# Nanobody swaps against a Mesorhizobium DUF2285 protein

The target was a DUF2285 domain-containing protein from an unclassified Mesorhizobium.

Target sequence: MKPGLLEEVPWSDDSMTVYDKENYTIYLQILDACADNATIEEMAELILGIDPALEPVRARNAVRSHIDRANWMVTTGSKHLFAG

Starting nanobody, numbered sequentially along the chain: QVQLVESGGGLVQAGGSLRLSCAASGRTFRLLNMGWFRQAPGKEREFVAAINRRGDSTYYADSVKGRFTISRDNAKNTVYLQMNSLKPEDTAVYYCAASKFFSSEVTEPEDYDYWGQGTQVTVSS

A model of the two together, with the target as the first chain:
């Protein structure tokens, strides 16, 4: 996994977290890849730096948690300015 | 993680053609957006062409429109730059680049995550 990334994305229902501000480009990459039907394994490897053959459970958990947070950012979090 | 290797450069007379290739390592090539940049001596690296991961959107610098064509072959993990009607001002080192995400600024080098070592193209008059 790339340094600074977490398997479980820290969650806040009301605001952007420090993790969000530091890793928003990861969320953009996840959403863009999902739009082109990337698999969990492809996103884990390319975007999160997890080998899905060696760590299949970690890969699925990390990709799912980042997808869930990215979706929150596009829906609820759109009321907040993204730090560029 | 991803390695890019350019080939196909060389010396060509003005009006001639060259085809550059960029081979990418790994199994995630189909998810990469690809670009070509060039750098002449004493100048900044400048955008030449880009193609999105699906291959259905292409972008060109005004100086190369109508003369250069970018394409990709995901089965071969390769992106191409067909360069026709070459001019002496096209002389440069050409770099292949890859990005995990295209922003609205596909022409900016900082939007690209991976870079090749470059291949020299020299166009003689």
């Amino acid at each position: 996994m790339k340094p600074g990334l977490l398997e479980e994305v820290p969650w806040s229902d009301d605001s952007m977290t420090v993790y969000d501000k530091e890793n928003y480009t990861i969320y953009l990459q996840i959403l863009d890849a999902c739009a082109d039907n990337a698999t969990i394994e492809e996103m884990a490897e390319l975007i999160l730096g997890i080998d899905p053959a060696l760590e299949p459970v970690r890969a699925r958990n990390a990709v799912r948690s980042h997808i869930d947070r990215a979706n929150w950012m596009v829906t609820t979090g759109s009321k907040h300015l993204f730090a560029g | 993680q991803v390695q890019l290797v350019e080939s196909g450069g060389g010396l060509v007379q003005a009006g001639g053609s060259l085809r550059l290739s960029c081979a990418a390592s790994g199994r995630t090539f189909r998810l990469l957006n690809m670009g070509w940049f060039r750098q002449a001596p004493g100048k900044e690296r400048e955008f030449v062409a880009a193609i999105n991961r699906r291959g259905d959107s292409t972008y060109y610098a005004d100086s190369v429109k109508g003369r250069f064509t970018i394409s990709r072959d995901n089965a071969k993990n390769t992106v191409y730059l067909q360069m026709n009607s070459l001019k002496p001002e096209d002389t440069a080192v050409y770099y292949c680049a890859a990005s995990k995400f295209f922003s609205s600024e596909v022409t900016e080098p900082e939007d690209y995550d991976y870079w090749g070592q470059g291949t020299q193209v020299t166009v003689s008059s």

All structures and outcomes here came from computation, and none was measured in an experiment.

## Step 1: L31V

The binder's L31, in CDR1, rested against target A38, E42 and L46. With L31V included, the binder was predicted to underperform the starting design. The variant could not be placed reliably on the target. Valine is hydrophobic but shorter than leucine, so it may have lacked the reach to cover this patch.

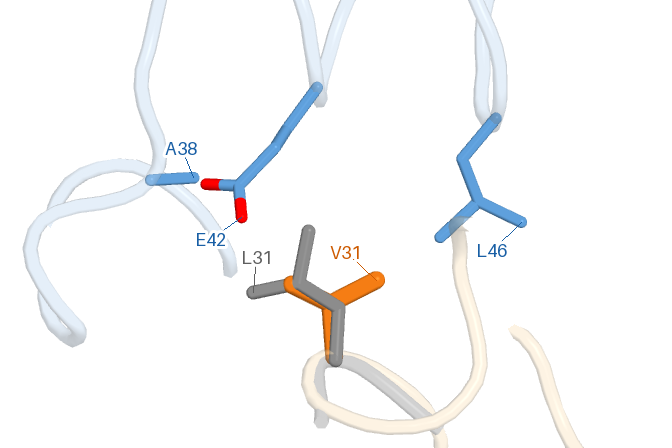
L31V laid onto the earlier pose, with the old side chain gray, the new one orange and target A38, E42 and L46 blue. Throughout, dashed lines are the polar contacts of just the one model drawn; the text counts only contacts that most of the models share.

## Step 2: L31A

The same leucine, lying on target A38, E42 and L46, was cut back to alanine. The modelled L31A complex held together less tightly than the starting one. Again no dependable binding arrangement emerged, which suggested that the position needed leucine's size.

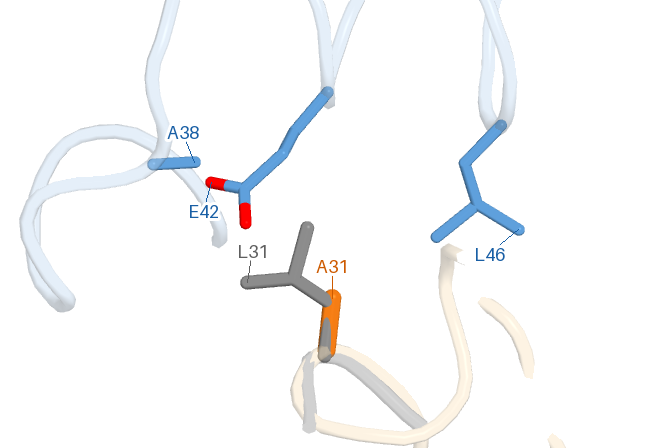
L31A laid onto the earlier pose beside target A38, E42 and L46.

## Step 3: R54Y

This step examined R54Y in CDR2, where the arginine lay against target D36 and formed a salt bridge with it. Predicted binding was diminished. The variant's placement was uncertain, so this swap alone could not separate the loss of charge from the arrival of a bulky ring.

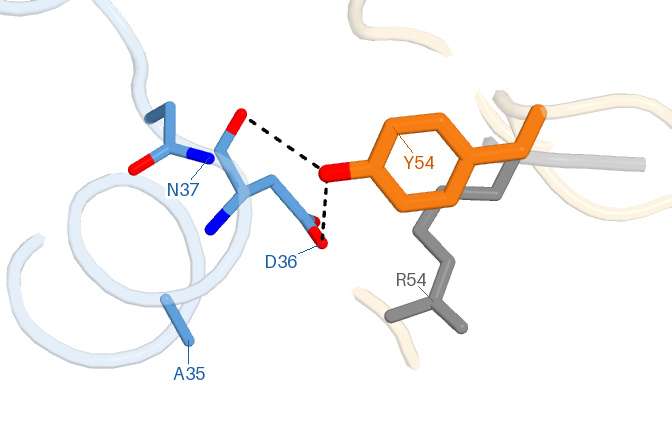
R54Y with target A35, D36 and N37.

## Step 4: R30L

In CDR1, R30 made a salt bridge with target E42 and a hydrogen bond to the backbone of target N37. R30L seemed to hurt predicted binding. No trustworthy model of the complex resulted. Leucine can make neither interaction and may have been a poor match for these polar surroundings.

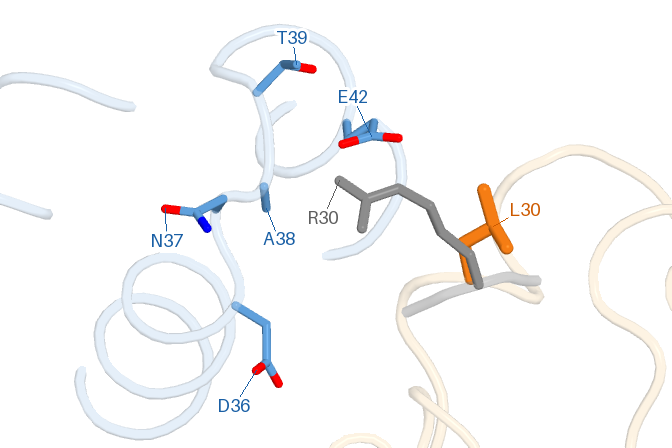
R30L laid onto the earlier pose near target D36, N37, A38, T39 and E42.

## Step 5: R30K+R53I

This step changed both R30, with its links to target N37 and E42, and CDR2's R53, which formed salt bridges with target D32 and D36. The computed effect on binding was negative. The variant had no well-defined position on the target. Lysine kept a positive charge while isoleucine removed one, but the pair could not show which swap was responsible.

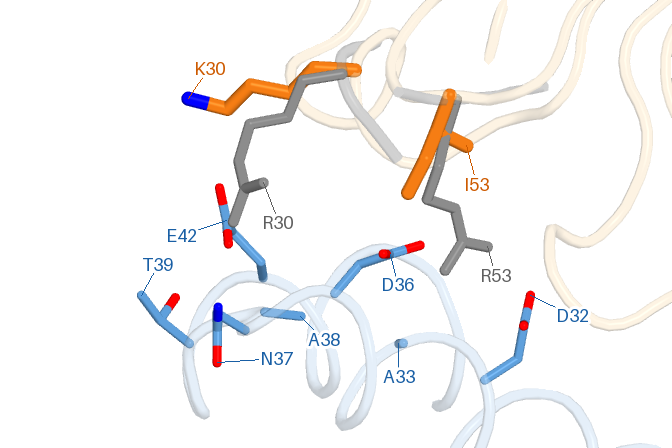
R30K+R53I laid onto the earlier pose, with target residues including D32, D36, N37 and E42.

## Step 6: R30T

Threonine replaced the CDR1 arginine that reached target N37 and E42. With R30T in place, the binder was expected to track the starting design closely, and the swap was not kept.

T30 had no lasting contact with the target, and the binder shifted. Its L31 gained target E45 and lost A38, its R53 traded target D32 for E42, and its T28 left target L46. The binder's F102 also gained a backbone hydrogen bond to target D32. Arginine was therefore not essential here, perhaps because a small polar residue allowed a compensating rearrangement that leucine did not.

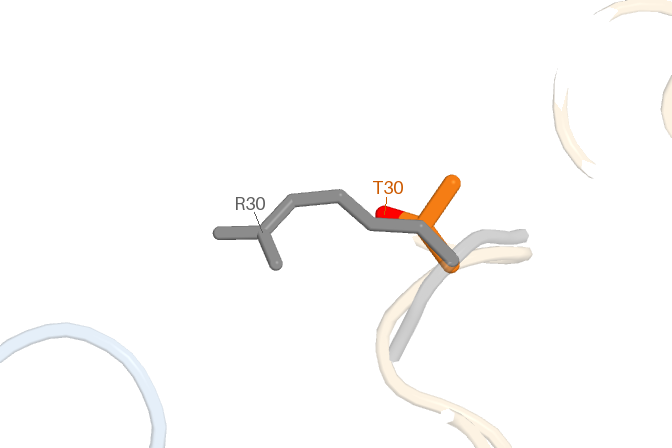
R30T with the old binder laid onto the new pose and no target residue near enough to draw.

## Step 7: R53S

Serine took the place of R53, the CDR2 partner of target D32 and D36. The R53S variant was predicted to bind less tightly than the starting design. It could not be positioned with confidence. Serine is polar, but probably too short to stand in for a charged side chain spanning two carboxylates.

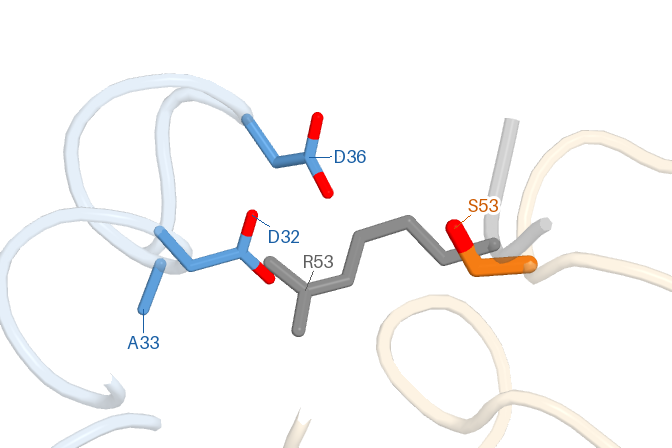
R53S with target D32, A33 and D36.

## Step 8: R53I

Here R53I was examined alone, again removing the arginine paired with target D32 and D36. Modelled binding was reduced. No reliable pose was found, and this swap could have sufficed to explain step 5. With both a polar and a hydrophobic replacement falling short, the position appeared to need arginine's charge, its reach or both.

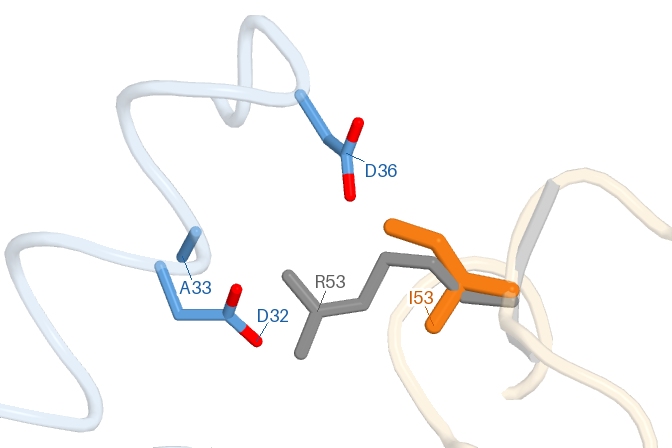
R53I laid onto the earlier pose beside target D32, A33 and D36.

## Step 9: R54N

The neighbouring R54, salt-bridged to target D36, became asparagine. R54N seemed not to matter for predicted binding, and the starting design remained the best design so far. N54 only grazed target D36. The salt bridge thus looked dispensable, and tyrosine's earlier penalty more likely came from its bulk or shape.

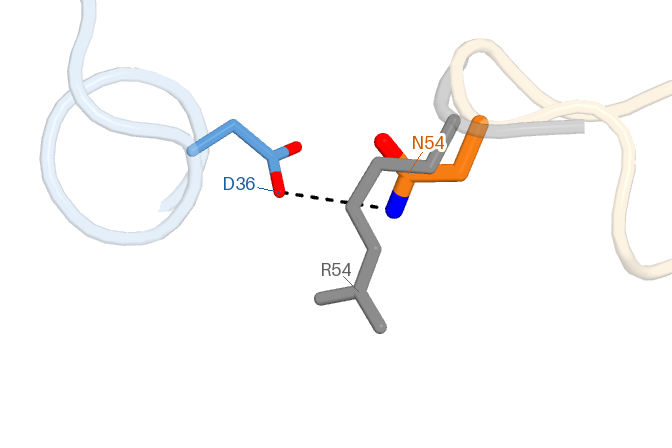
R54N with target D36.

## Step 10: K100L

In CDR3, K100 lay against target Q29 and L46, with its positive charge close to that of target K2. The predicted effect of K100L on binding was positive, and the variant became the best design so far.

L100 kept the contacts with target Q29 and L46. Leucine probably helped by preserving the packing of lysine's hydrocarbon stem while removing the repulsion. The gain came even though the binder's T28 lost touch with target E45, and its F101 with target Q29.

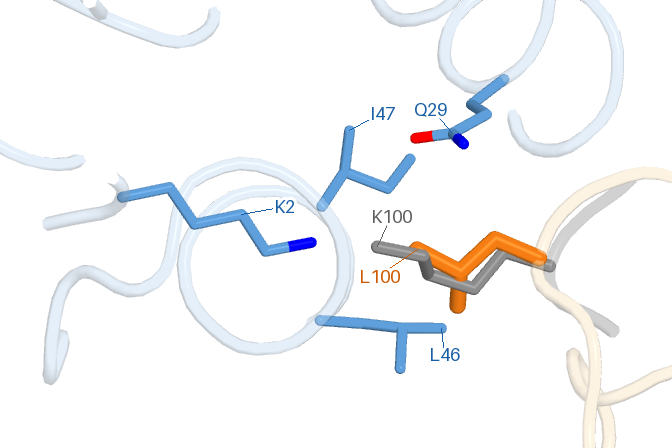
K100L with target K2, Q29, L46 and I47.

## Step 11: T28S+R30K

Two CDR1 swaps were made in the K100L design. There, T28 touched target E42 and L46, while R30 paired with target E42 and hydrogen-bonded to the backbone of target D36 and N37. With T28S+R30K included, the binder was predicted to fall far below the best design so far.

No convincing complex was obtained. Serine lacks threonine's methyl group and lysine offers fewer hydrogen bonds than arginine, so either swap could have contributed.

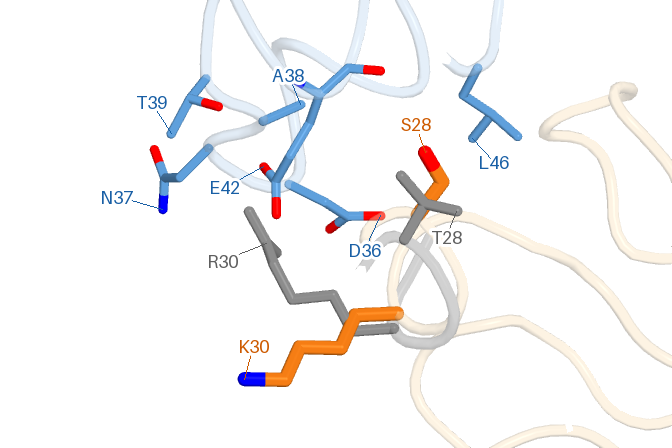
T28S+R30K laid onto the earlier pose, with target residues including D36, N37, E42 and L46.

## Step 12: N33T

The binder's N33, in CDR1, had no consistent contact with the target. The modelled N33T complex was far tighter than that of the best design so far, and the swap was carried forward with K100L.

T33 made no consistent contact either, but the binder settled differently. Its R30 left target E42 and the N37 backbone for a salt bridge with target E45. Its L31 also reached target E45, its R53 gained a salt bridge with target E42, and its T28 lost target L46. The branched threonine may have acted indirectly by changing how the loop sat, although the contacts did not establish why the pose moved.

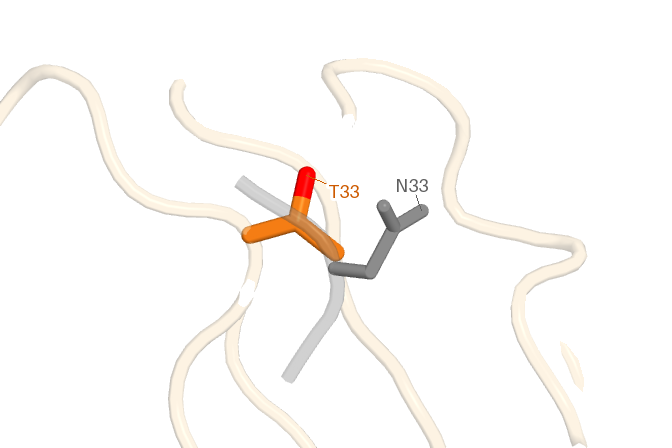
N33T, with no target residue close enough to be drawn.

## Step 13: R27Y+L31V

This step examined two CDR1 positions: R27, which formed salt bridges with target E45 and D51, and L31, now seated on target E42, E45 and L46. Predicted binding was greatly diminished by the pair.

Y27 lay against target E45 without either salt bridge, and V31 retained only target L46. The binder's R30 also lost its bridge to target E45, and its F102 lost target E42. Valine's short reach fitted the result of step 1, but each swap's share of the loss was unknown.

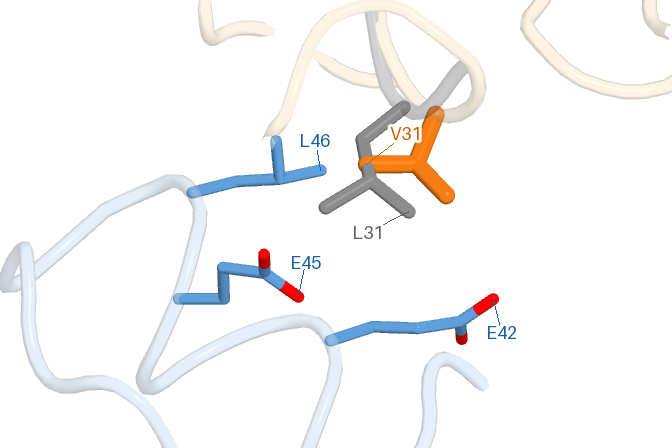
The L31V swap of this pair, with target E42, E45 and L46.

## Step 14: L31A

L31A was tried on the N33T+K100L design, removing the leucine that covered target E42, E45 and L46. It seemed to hurt computed binding severely.

A31 touched only target L46. The binder's R30 lost its salt bridge with target E45, and its F102 came away from target E42 and I47. A new contact between binder T28 and target L46 did not compensate. Leucine apparently supported the neighbouring contacts as well as making its own.

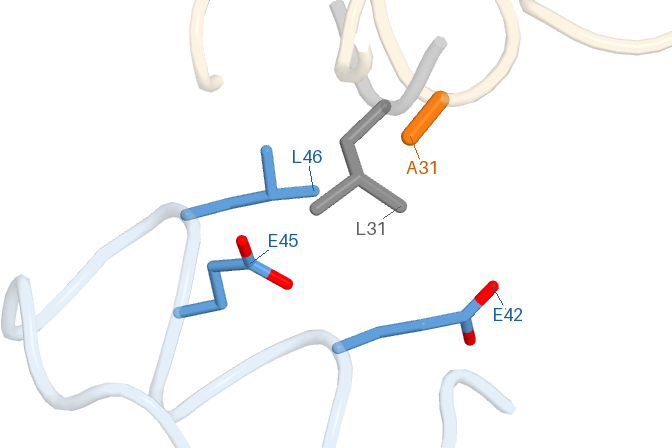
L31A with target E42, E45 and L46.

## Step 15: S104A+E108R

Neither S104 nor E108, both in CDR3, was in regular contact with the target. The effect of S104A+E108R on predicted binding was positive, and both swaps joined N33T and K100L in the best design so far.

The new residues made no regular target contact either, so the contacts did not explain the gain. Reversing a negative charge might have suited this acidic site, or alanine might have influenced the loop's shape, but neither swap was tested alone.

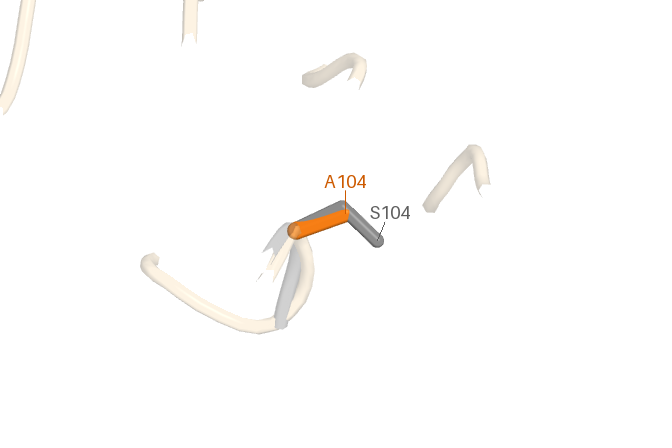
The S104A swap of this pair, with no target residue within drawing distance.

## Step 16: R54K

In CDR2, R54 still formed a salt bridge with target D36. With R54K included, the binder was predicted to stay level with the best design so far, and arginine was retained. K54 held no persistent target contact. As with asparagine, this suggested that the bridge contributed little.

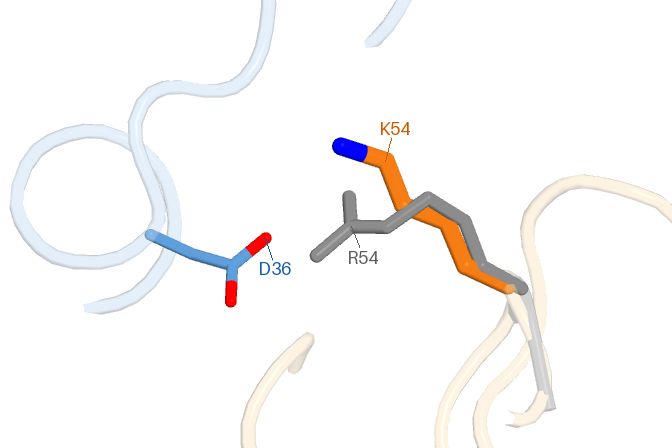
R54K with target D36.

## Step 17: R53T

By now, CDR2's R53 bridged target D36 and E42. The R53T variant was computed to bind far less tightly than the best design so far. Its placement on the target was unresolved. Like serine and isoleucine, threonine is short and uncharged, which supported the idea that a long cationic side chain here anchored the binder.

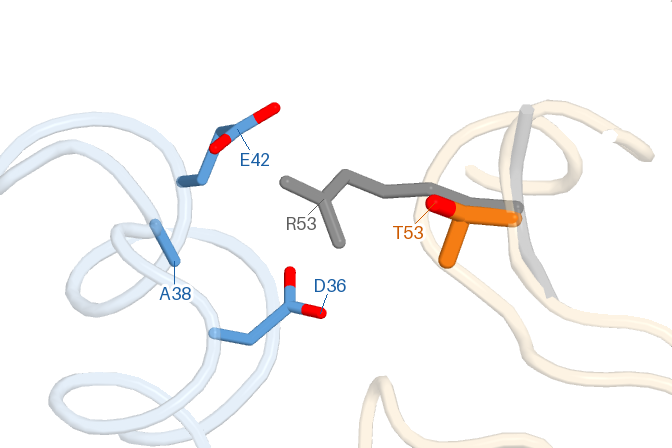
R53T laid onto the earlier pose beside target D36, A38 and E42.

## Step 18: R27K

Here R27K was examined, replacing the CDR1 arginine paired with target E45 and D51. Predicted binding was essentially unaffected, and the swap was not adopted. K27 had no stable target contact. The two salt bridges may have been worth little, or lysine may have preserved a looser attraction to the acidic surface.

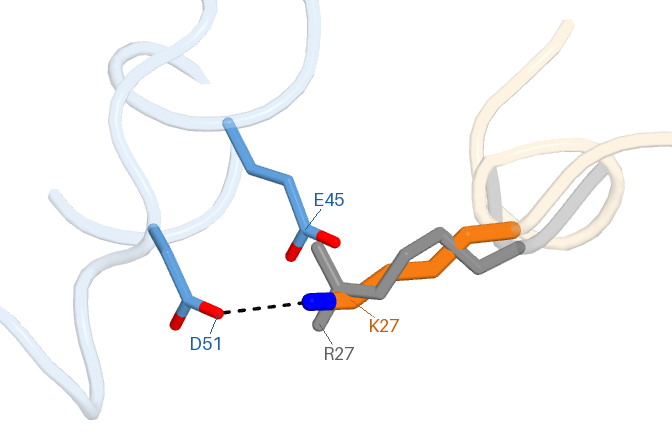
R27K with target E45 and D51.

## Step 19: T28I

The binder's T28, in CDR1, leaned on target E45. T28I seemed to make little difference to modelled binding and was not kept. I28 touched both E45 and L46 of the target. The extra packing perhaps added little because several other binder residues already covered target L46.

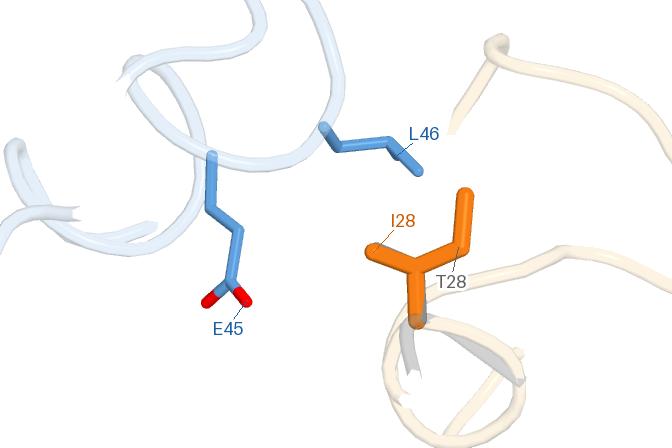
T28I with target E45 and L46.

## Final design: N33T+K100L+S104A+E108R

The best design overall came from step 15. It was predicted to bind far better than the starting nanobody, and its interface was modelled with confidence.

Final sequence: QVQLVESGGGLVQAGGSLRLSCAASGRTFRLLTMGWFRQAPGKEREFVAAINRRGDSTYYADSVKGRFTISRDNAKNTVYLQMNSLKPEDTAVYYCAASLFFSAEVTRPEDYDYWGQGTQVTVSS

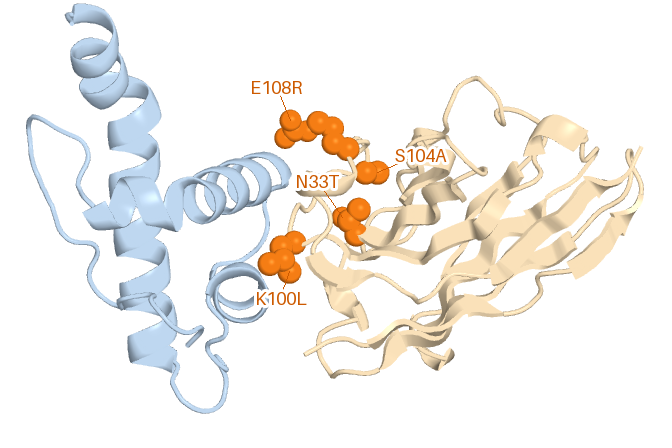
The whole final complex, with the target pale blue, the binder pale orange and the side chains changed by N33T+K100L+S104A+E108R as orange spheres.

## What the predictions favored for this target

The predictions favored hydrophobic packing around target L46, combined with positive charges facing the nearby acidic residues. The binder's L31, L32, L100 and F102 all met target L46. Position 31 needed leucine's reach, and position 100, near target K2, did better with leucine than with lysine.

CDR3 supplied further contacts. F101 lay on target L28, Q29 and D32, while F102 also covered target A33, D36, A38, E42 and I47. The binder's F102 and S103 made backbone hydrogen bonds to target D32. These three positions and binder L32 were never swapped, so their importance was inferred from the structure alone.

Among the binder's arginines, R53 was the clearest requirement, bridging target D36 and E42. The others were more forgiving: position 27 accepted lysine, position 54 accepted asparagine or lysine, and position 30 accepted threonine in the starting design. Away from direct contact, the predictions strongly favored threonine at binder position 33 and also favored S104A+E108R as a pair.

The changes to avoid in the binder were shortening L31, replacing R53 with a shorter neutral residue, and placing leucine at 30 or tyrosine at 54. The predictions also weighed heavily against the pairs T28S+R30K and R27Y+L31V.